# Mutating a minibinder against a Sphingomonas DUF4142 protein

The target is a DUF4142 domain-containing protein from Sphingomonas sp.

Target sequence: MHRPLAAILLLSCASLGSAQAPTTAAPGYIAEAGASDLYEKMSSQLVLQDASKENVRKFADMMIADHSTTTAKLTSAAQSAGMSVPPPQLMPKQQAMIDALGKASGSAREKLYVKQQMKAHQEALALHSGYAKSGDTPALKAVAASAVPIIEQHLAMVKSLKSEK

Starting binder: QEDESDQDLISLYLVARGFASNPRYKRAFRKVAAKAGLSEKELRRAAKKMSVFEFQEFVNDKLRRAQ

Predicted starting complex, target first:
């Protein structure tokens, strides 16, 4: 029933050893969630360098704590399901976002951080809610489901940070 | 336990990229450079060419060889 257009996608796709597993598959979810958590921890440690505004500092501390907790839960659930968890790697866009934060400083870095947090949490919400609904591994679905309300809370806080000064 | 090492990796990488000025991170960076038998310049050059994971593997390899 599917059209031959799928053959064009096969020429560019995962049969060449890509880590681009589908989001509903555990390996792809583990890679994307790990990258998301790594970006949050790195960006938050960066912004804390400049003695950011109190509410931004508290948000950054929360990002380090909550995303470290999510990574630990993910790793434990994957291991309990018999999977190995590769070290997380930033995606190219996330590396570019970190580099941009690193080159900025002071209030410019703080403003860029808040802007990046909005986009990153929207993407994380889609990732975790999608896997919680349609993921293939029960233990990882439970982790994704537990992350959704935390990410929603983070997203609401980021919206509040954007309205400041 | 190993969660602390993730933060240590991040701080080390950020210093090596010239993104961090925190004195505690800089002290940890100097200690790691000394233990690995690398100059700070060598670590900075590596971090510019590598992803954070590749950088960690590079540093860990040097630490193992220096034992």
């Amino acid at each position: 029933m599917h059209r031959p257009l799928a053959a064009i996608l096969l020429l560019s796709c995962a049969s060449l050893g890509s880590a681009q597993a589908p989001t509903t598959a555990a390996p792809g979810y583990i890679a994307e969630a790990g990258a998301s958590d790594l970006y949050e921890k790195m960006s938050s440690q960066l912004v804390l360098q400049d003695a950011s505004k109190e509410n931004v500092r508290k948000f950054a501390d929360m990002m380090i704590a909550d995303h470290s907790t999510t990574t630990a839960k993910l790793t434990s659930a994957a291991q309990s399901a018999g999977m190995s968890v590769p070290p997380p790697q930033l995606m190219p866009k996330q590396q570019a976002m970190i580099d941009a934060l690193g080159k900025a400083s002071g209030s410019a870095r703080e403003k860029l951080y808040v802007k990046q947090q909005m986009k990153a949490h929207q993407e994380a919400l889609a990732l975790h809610s999608g896997y919680a609904k349609s993921g293939d591994t029960p233990a990882l679905k439970a982790v994704a489901a537990s992350a959704v309300p935390i990410i929603e809370q983070h997203l609401a806080m980021v919206k509040s940070l954007k309205s400041e000064k | 336990q190993e969660d602390e090492s993730d933060q240590d990796l991040i701080s080390l990488y950020l210093v090596a990229r010239g993104f961090a000025s925190n004195p505690r991170y800089k002290r940890a960076f100097r200690k790691v450079a000394a233990k690995a038998g690398l100059s700070e310049k060598e670590l900075r050059r590596a971090a510019k060419k590598m992803s954070v994971f590749e950088f960690q593997e590079f540093v860990n390899d040097k630490l193992r060889r220096a034992q």

All structures and changes in binding here are computed from predicted interfaces, not measured.

## D6E and A20L

In the starting binder, D6 on helix 1 only grazes target K41, and loop residue A20 rests against target Q49. The candidate outperforms the start in silico and becomes the current lead. E6 forms a salt bridge with K41, while L20 reaches target L46 as well as Q49. Extra reach plausibly helps at both sites, though their contributions cannot be separated.

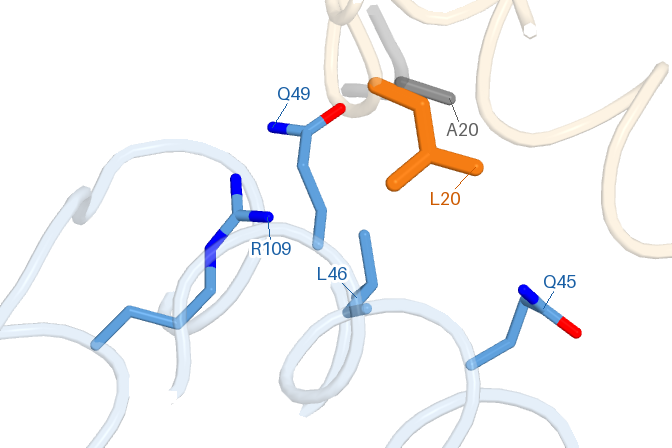
A20L beside target L46 and Q49, with the old side chain gray, the new one orange and target residues blue. Each close-up shows one of several predicted models, with close polar atoms joined by dashes; only those that persist from model to model count as bonds in the text.

## F19R and L20A

Binder F19 lies against target L46, D99 and G102, its backbone hydrogen-bonded to target R109, and L20 covers L46 and Q49. This pair underperforms the lead by a wide margin. R19 pairs with D99, binder R17 loses its own bridge to that aspartate, and A20 gives up L46. The arginine probably just displaces an existing partner while the loop sheds hydrophobic surface.

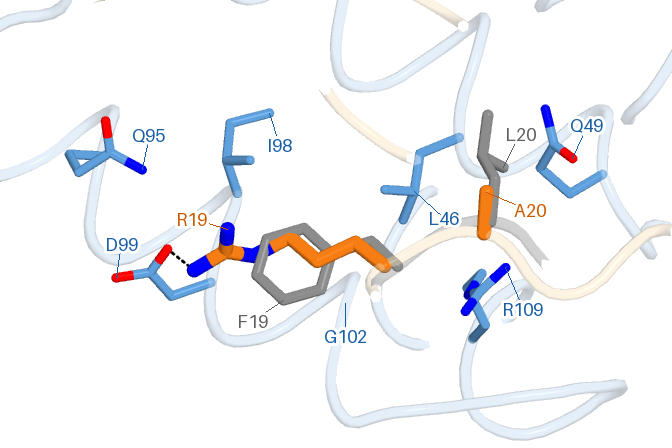
F19R and L20A near target L46, Q49, D99 and G102.

## N22T and V52F

Binder N22 meets target Q49 through packing and a backbone hydrogen bond, and V52 on helix 4 touches target L38 and M42. In silico the candidate outperforms the lead, so both mutations are kept. Neither position changes partners. The phenyl ring may cover the nonpolar patch more fully than valine, but T22 could also contribute.

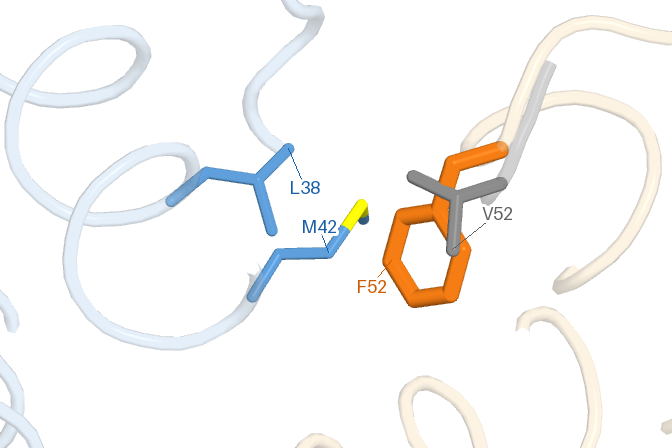
V52F with target L38 and M42.

## L14M and R17H

On binder helix 1, L14 sits against target M42, Q45 and L46, and R17 bridges to target D99. The candidate underperforms severely. No reliable pose emerges, so there are no contacts to interpret. Histidine, short and mostly neutral, would be expected to replace that salt bridge poorly.

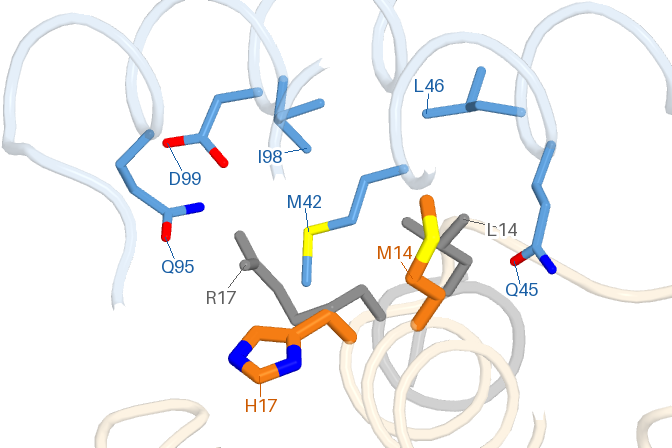
L14M and R17H with target M42, Q45, L46 and D99.

## F19M and S21K

These mutations replace the binder's ring over target L46, D99 and G102, and a serine whose backbone bonds to target Q49. The result is about level with the current lead, which stays. M19 contacts target I98, D99 and G102 and adds a backbone bond to Q49, perhaps offsetting the loop's lost contacts with L46. K21 retains the serine's bond, which needs no particular side chain.

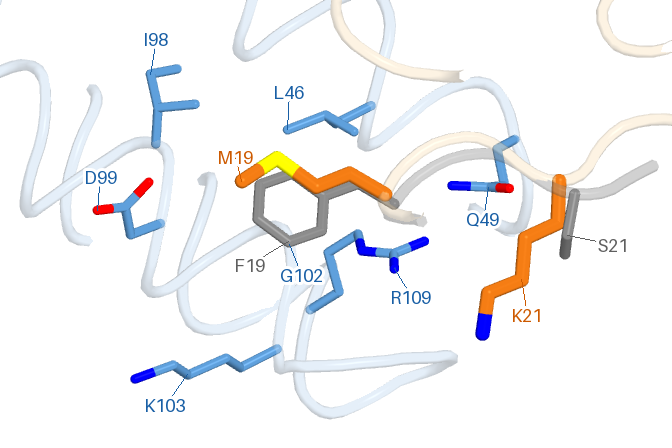
F19M and S21K among target L46, Q49, I98, D99 and G102.

## L14V and L20A

Both binder leucines touch target L46, with L14 also reaching target M42 and Q45, and L20 reaching Q49. Shortening them gives a candidate that greatly underperforms in silico. V14 keeps only L46 and A20 only Q49, suggesting that the smaller side chains leave this face of the target helix poorly covered.

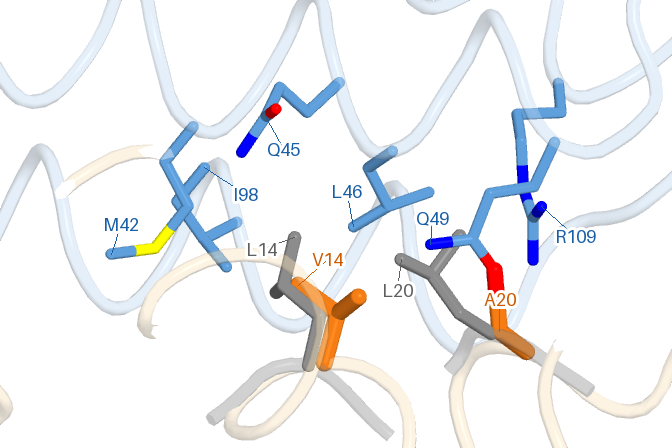
L14V and L20A facing target M42, Q45, L46 and Q49.

## E6S, L20I and F52L

In the lead, E6 pairs with target K41, L20 contacts target L46 and Q49, and F52 spans target L38 and M42. The triple mutant underperforms heavily. Each position loses a partner: K41 for S6, L46 for I20 and M42 for L52. Even conservative hydrophobic swaps seem to lack the necessary shape, although the missing salt bridge may share the blame.

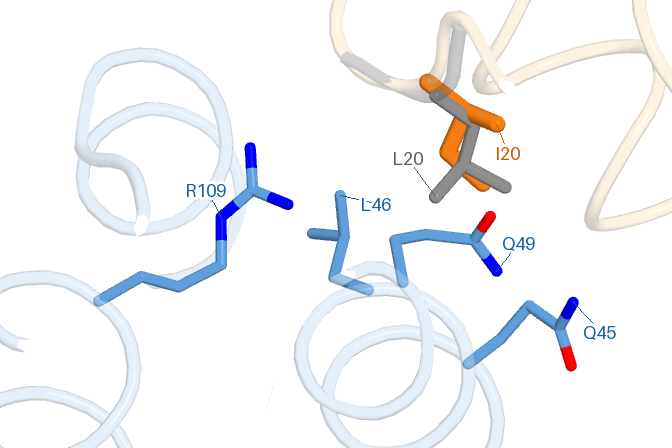
L20I next to target L46 and Q49.

## Q7N and F53P

Binder Q7 hydrogen-bonds to target Q45 and touches I64, while F53 leans on the target loop at P87 and Q89. The candidate roughly matches the lead in silico and is not adopted. N7 makes a backbone bond to Q45, and P53 meets target P88 and Q89. New hydrogen bonds from binder S11 to Q45 and Y13 to target Q95 may compensate for losing I64.

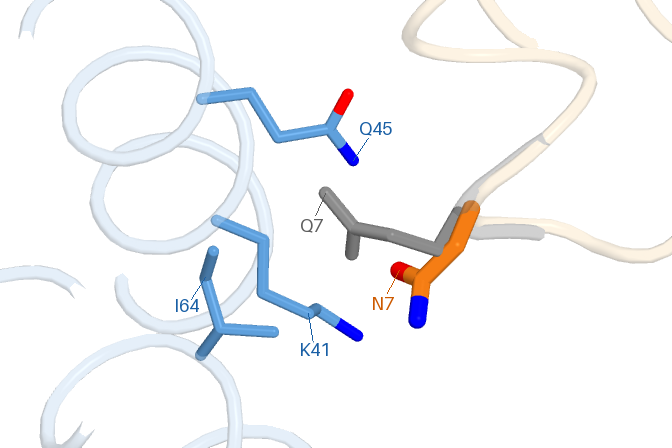
Q7N with target K41, Q45 and I64.

## E6I and Q7K

Binder E6 supplies the bridge to target K41, and Q7 engages target Q45 and I64. Replacing both makes the candidate underperform. I6 finds no stable partner, and K7 only brushes Q45. Removing an acid and adding a lysine near K41 is probably electrostatically unfavorable.

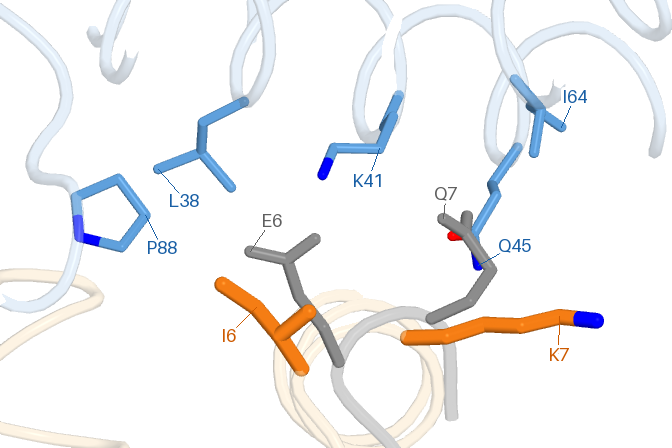
E6I and Q7K near target K41, Q45 and I64.

## E4L, S11T and F53P

Binder E4 has no persistent target contact, S11 skims target Q45, and F53 rests on target P87 and Q89. This combination outperforms the lead in silico, and all three mutations carry forward. The positions keep essentially the same contacts, while binder Y25 gains packing against target Q49 and T22 loses its backbone bond there. These shifts do not explain the gain, and P53 brought no net benefit alongside Q7N.

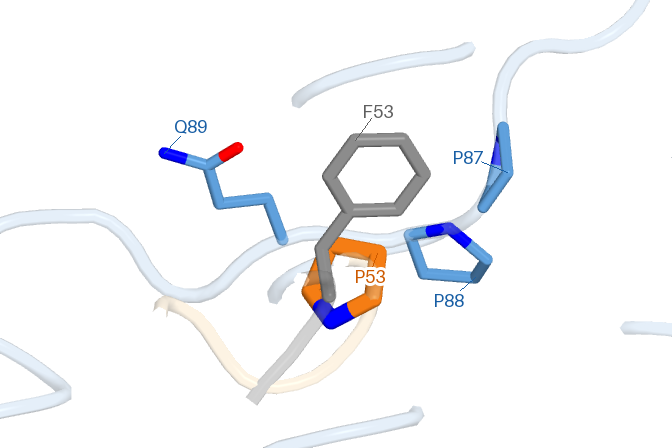
F53P against target P87, P88 and Q89.

## I10F, F52L and P53E

Binder I10 and F52 share target L38 and M42, and P53 adjoins target P87 and Q89. The candidate sharply underperforms the new lead and cannot be placed with confidence. Redistributing bulk over the shared patch could spoil the fit, as could a charge beside P87, but both ideas are conjecture.

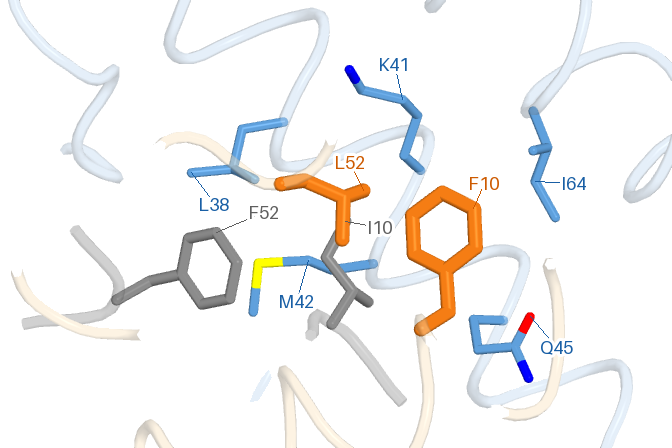
I10F and F52L around target L38 and M42.

## L20N and T22Y

In the binder loop, L20 and T22 both contact target Q49, and L20 extends to L46. In silico, this candidate underperforms. N20 keeps only Q49, which Y22 scarcely reaches, and binder Q7 loses its contacts with target K41, Q45 and I64. A polar amide is presumably a poor partner for L46.

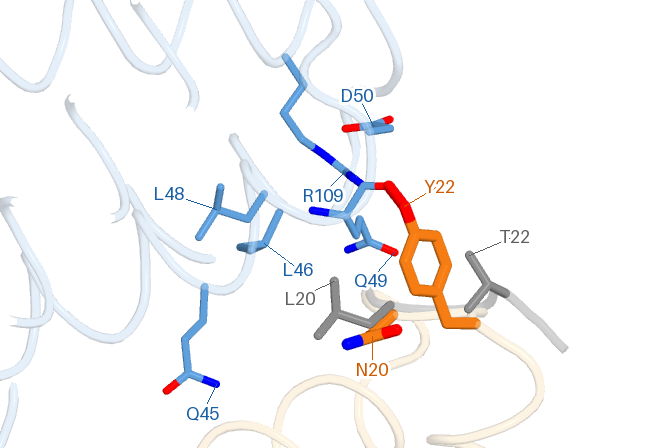
L20N and T22Y beside target L46 and Q49.

## E6W, Y13L and Y25S

Binder E6 pairs with target K41, Y13 lies on target M42, and Y25 on helix 2 bonds to target Q45 and touches Q49. The candidate underperforms by a large margin. W6 spreads over target K41, T71 and P88, but L13 and S25 make no lasting contact. The tryptophan's packing apparently cannot make up for a salt bridge and both tyrosines.

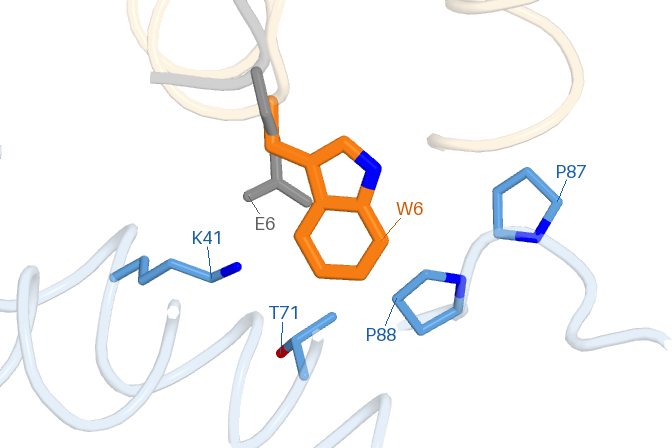
E6W with target K41, T71 and P88.

## F19L and L20A

Binder F19 and L20 both touch target L46, with F19 also covering D99 and G102 and L20 meeting Q49. The smaller pair underperforms the current lead. L19 packs only against G102, though its backbone bonds to Q49, and A20 hardly reaches Q49. Reduced nonpolar coverage is again a likely cause.

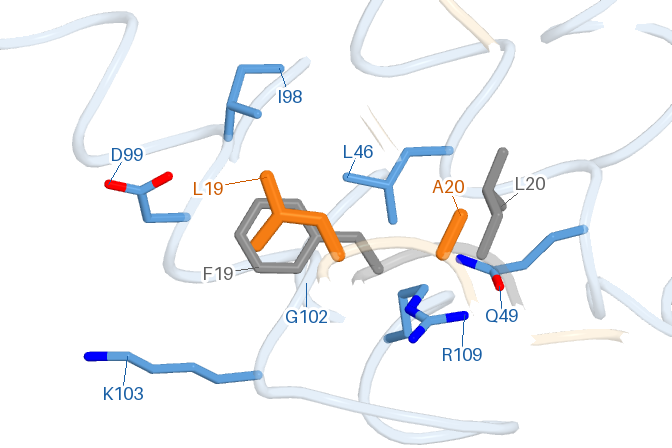
F19L and L20A near target L46, Q49, D99 and G102.

## Q7E, T11F and R17N

Binder Q7 bonds to target Q45 and the K41 backbone and touches I64, T11 grazes Q45, and R17 pairs with target D99. The candidate underperforms in silico. E7 and F11 make only glancing contact with Q45, and N17 has no steady partner. Losing polar anchors at both ends of helix 1 probably accounts for the drop.

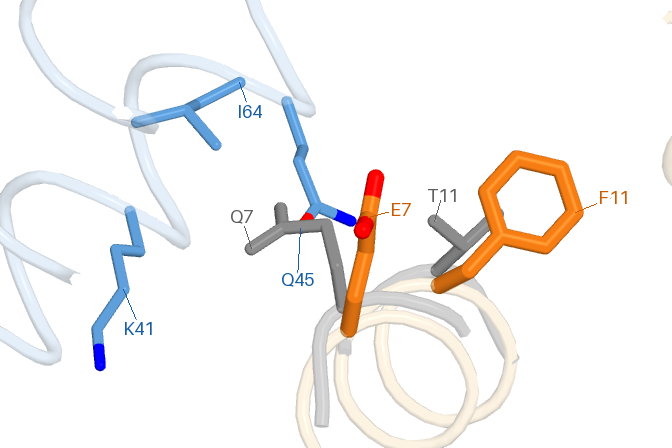
Q7E and T11F with target K41, Q45 and I64.

## I10L, Y13I and P53V

Binder I10 contacts target L38 and M42, Y13 also touches M42, and P53 meets target P87 and Q89. This candidate underperforms markedly, with no trustworthy pose to explain why. All the replacements are hydrophobic, which hints that side-chain shape matters as well.

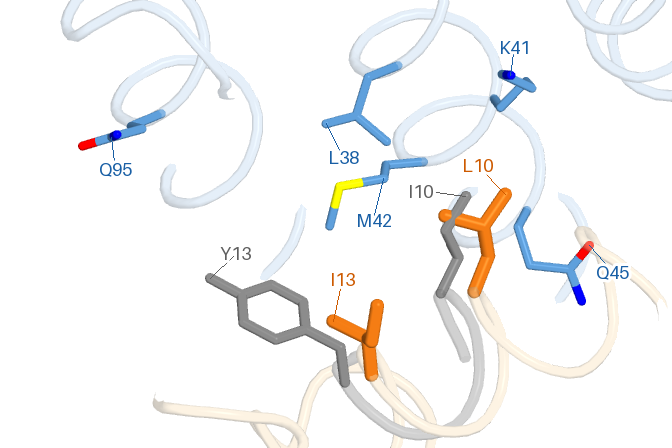
I10L and Y13I near target L38, M42 and Q95.

## The resulting design

The best design carries E4L, D6E, S11T, A20L, N22T, V52F and F53P. It far outperforms the start in silico, and its interface is confidently predicted.

Final binder: QEDLSEQDLITLYLVARGFLSTPRYKRAFRKVAAKAGLSEKELRRAAKKMSFPEFQEFVNDKLRRAQ

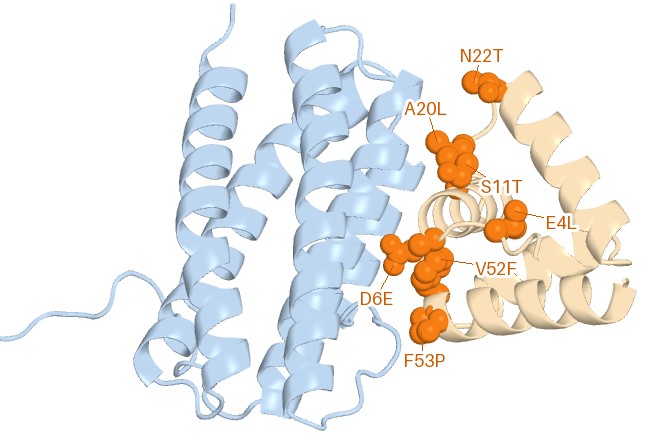
The final complex, with the target pale blue, the binder pale orange and side chains that differ from the start as orange spheres.

## What this target wants from a binder

The predictions favor well-fitted hydrophobic coverage of target L38, M42 and L46, supplied by binder I10, Y13, L14, F19, L20 and F52. Leucine at 20 has the most consistent support, since every candidate replacing it underperforms, although no mutation is tested alone.

Around that core, they favor long, complementary charges: binder E6 for target K41 and R17 for target D99. Binder Q7 and Y25 supply hydrogen bonds to target Q45, the backbone at 21 bonds to target Q49, and proline or phenylalanine at 53 suits the target loop around P87. Methionine at 19 with lysine at 21 appears tolerable.

The predictions disfavor combinations that shrink or reshape the core side chains, put arginine at 19 or asparagine at 20, remove the tyrosines at 13 and 25, or give up either salt bridge.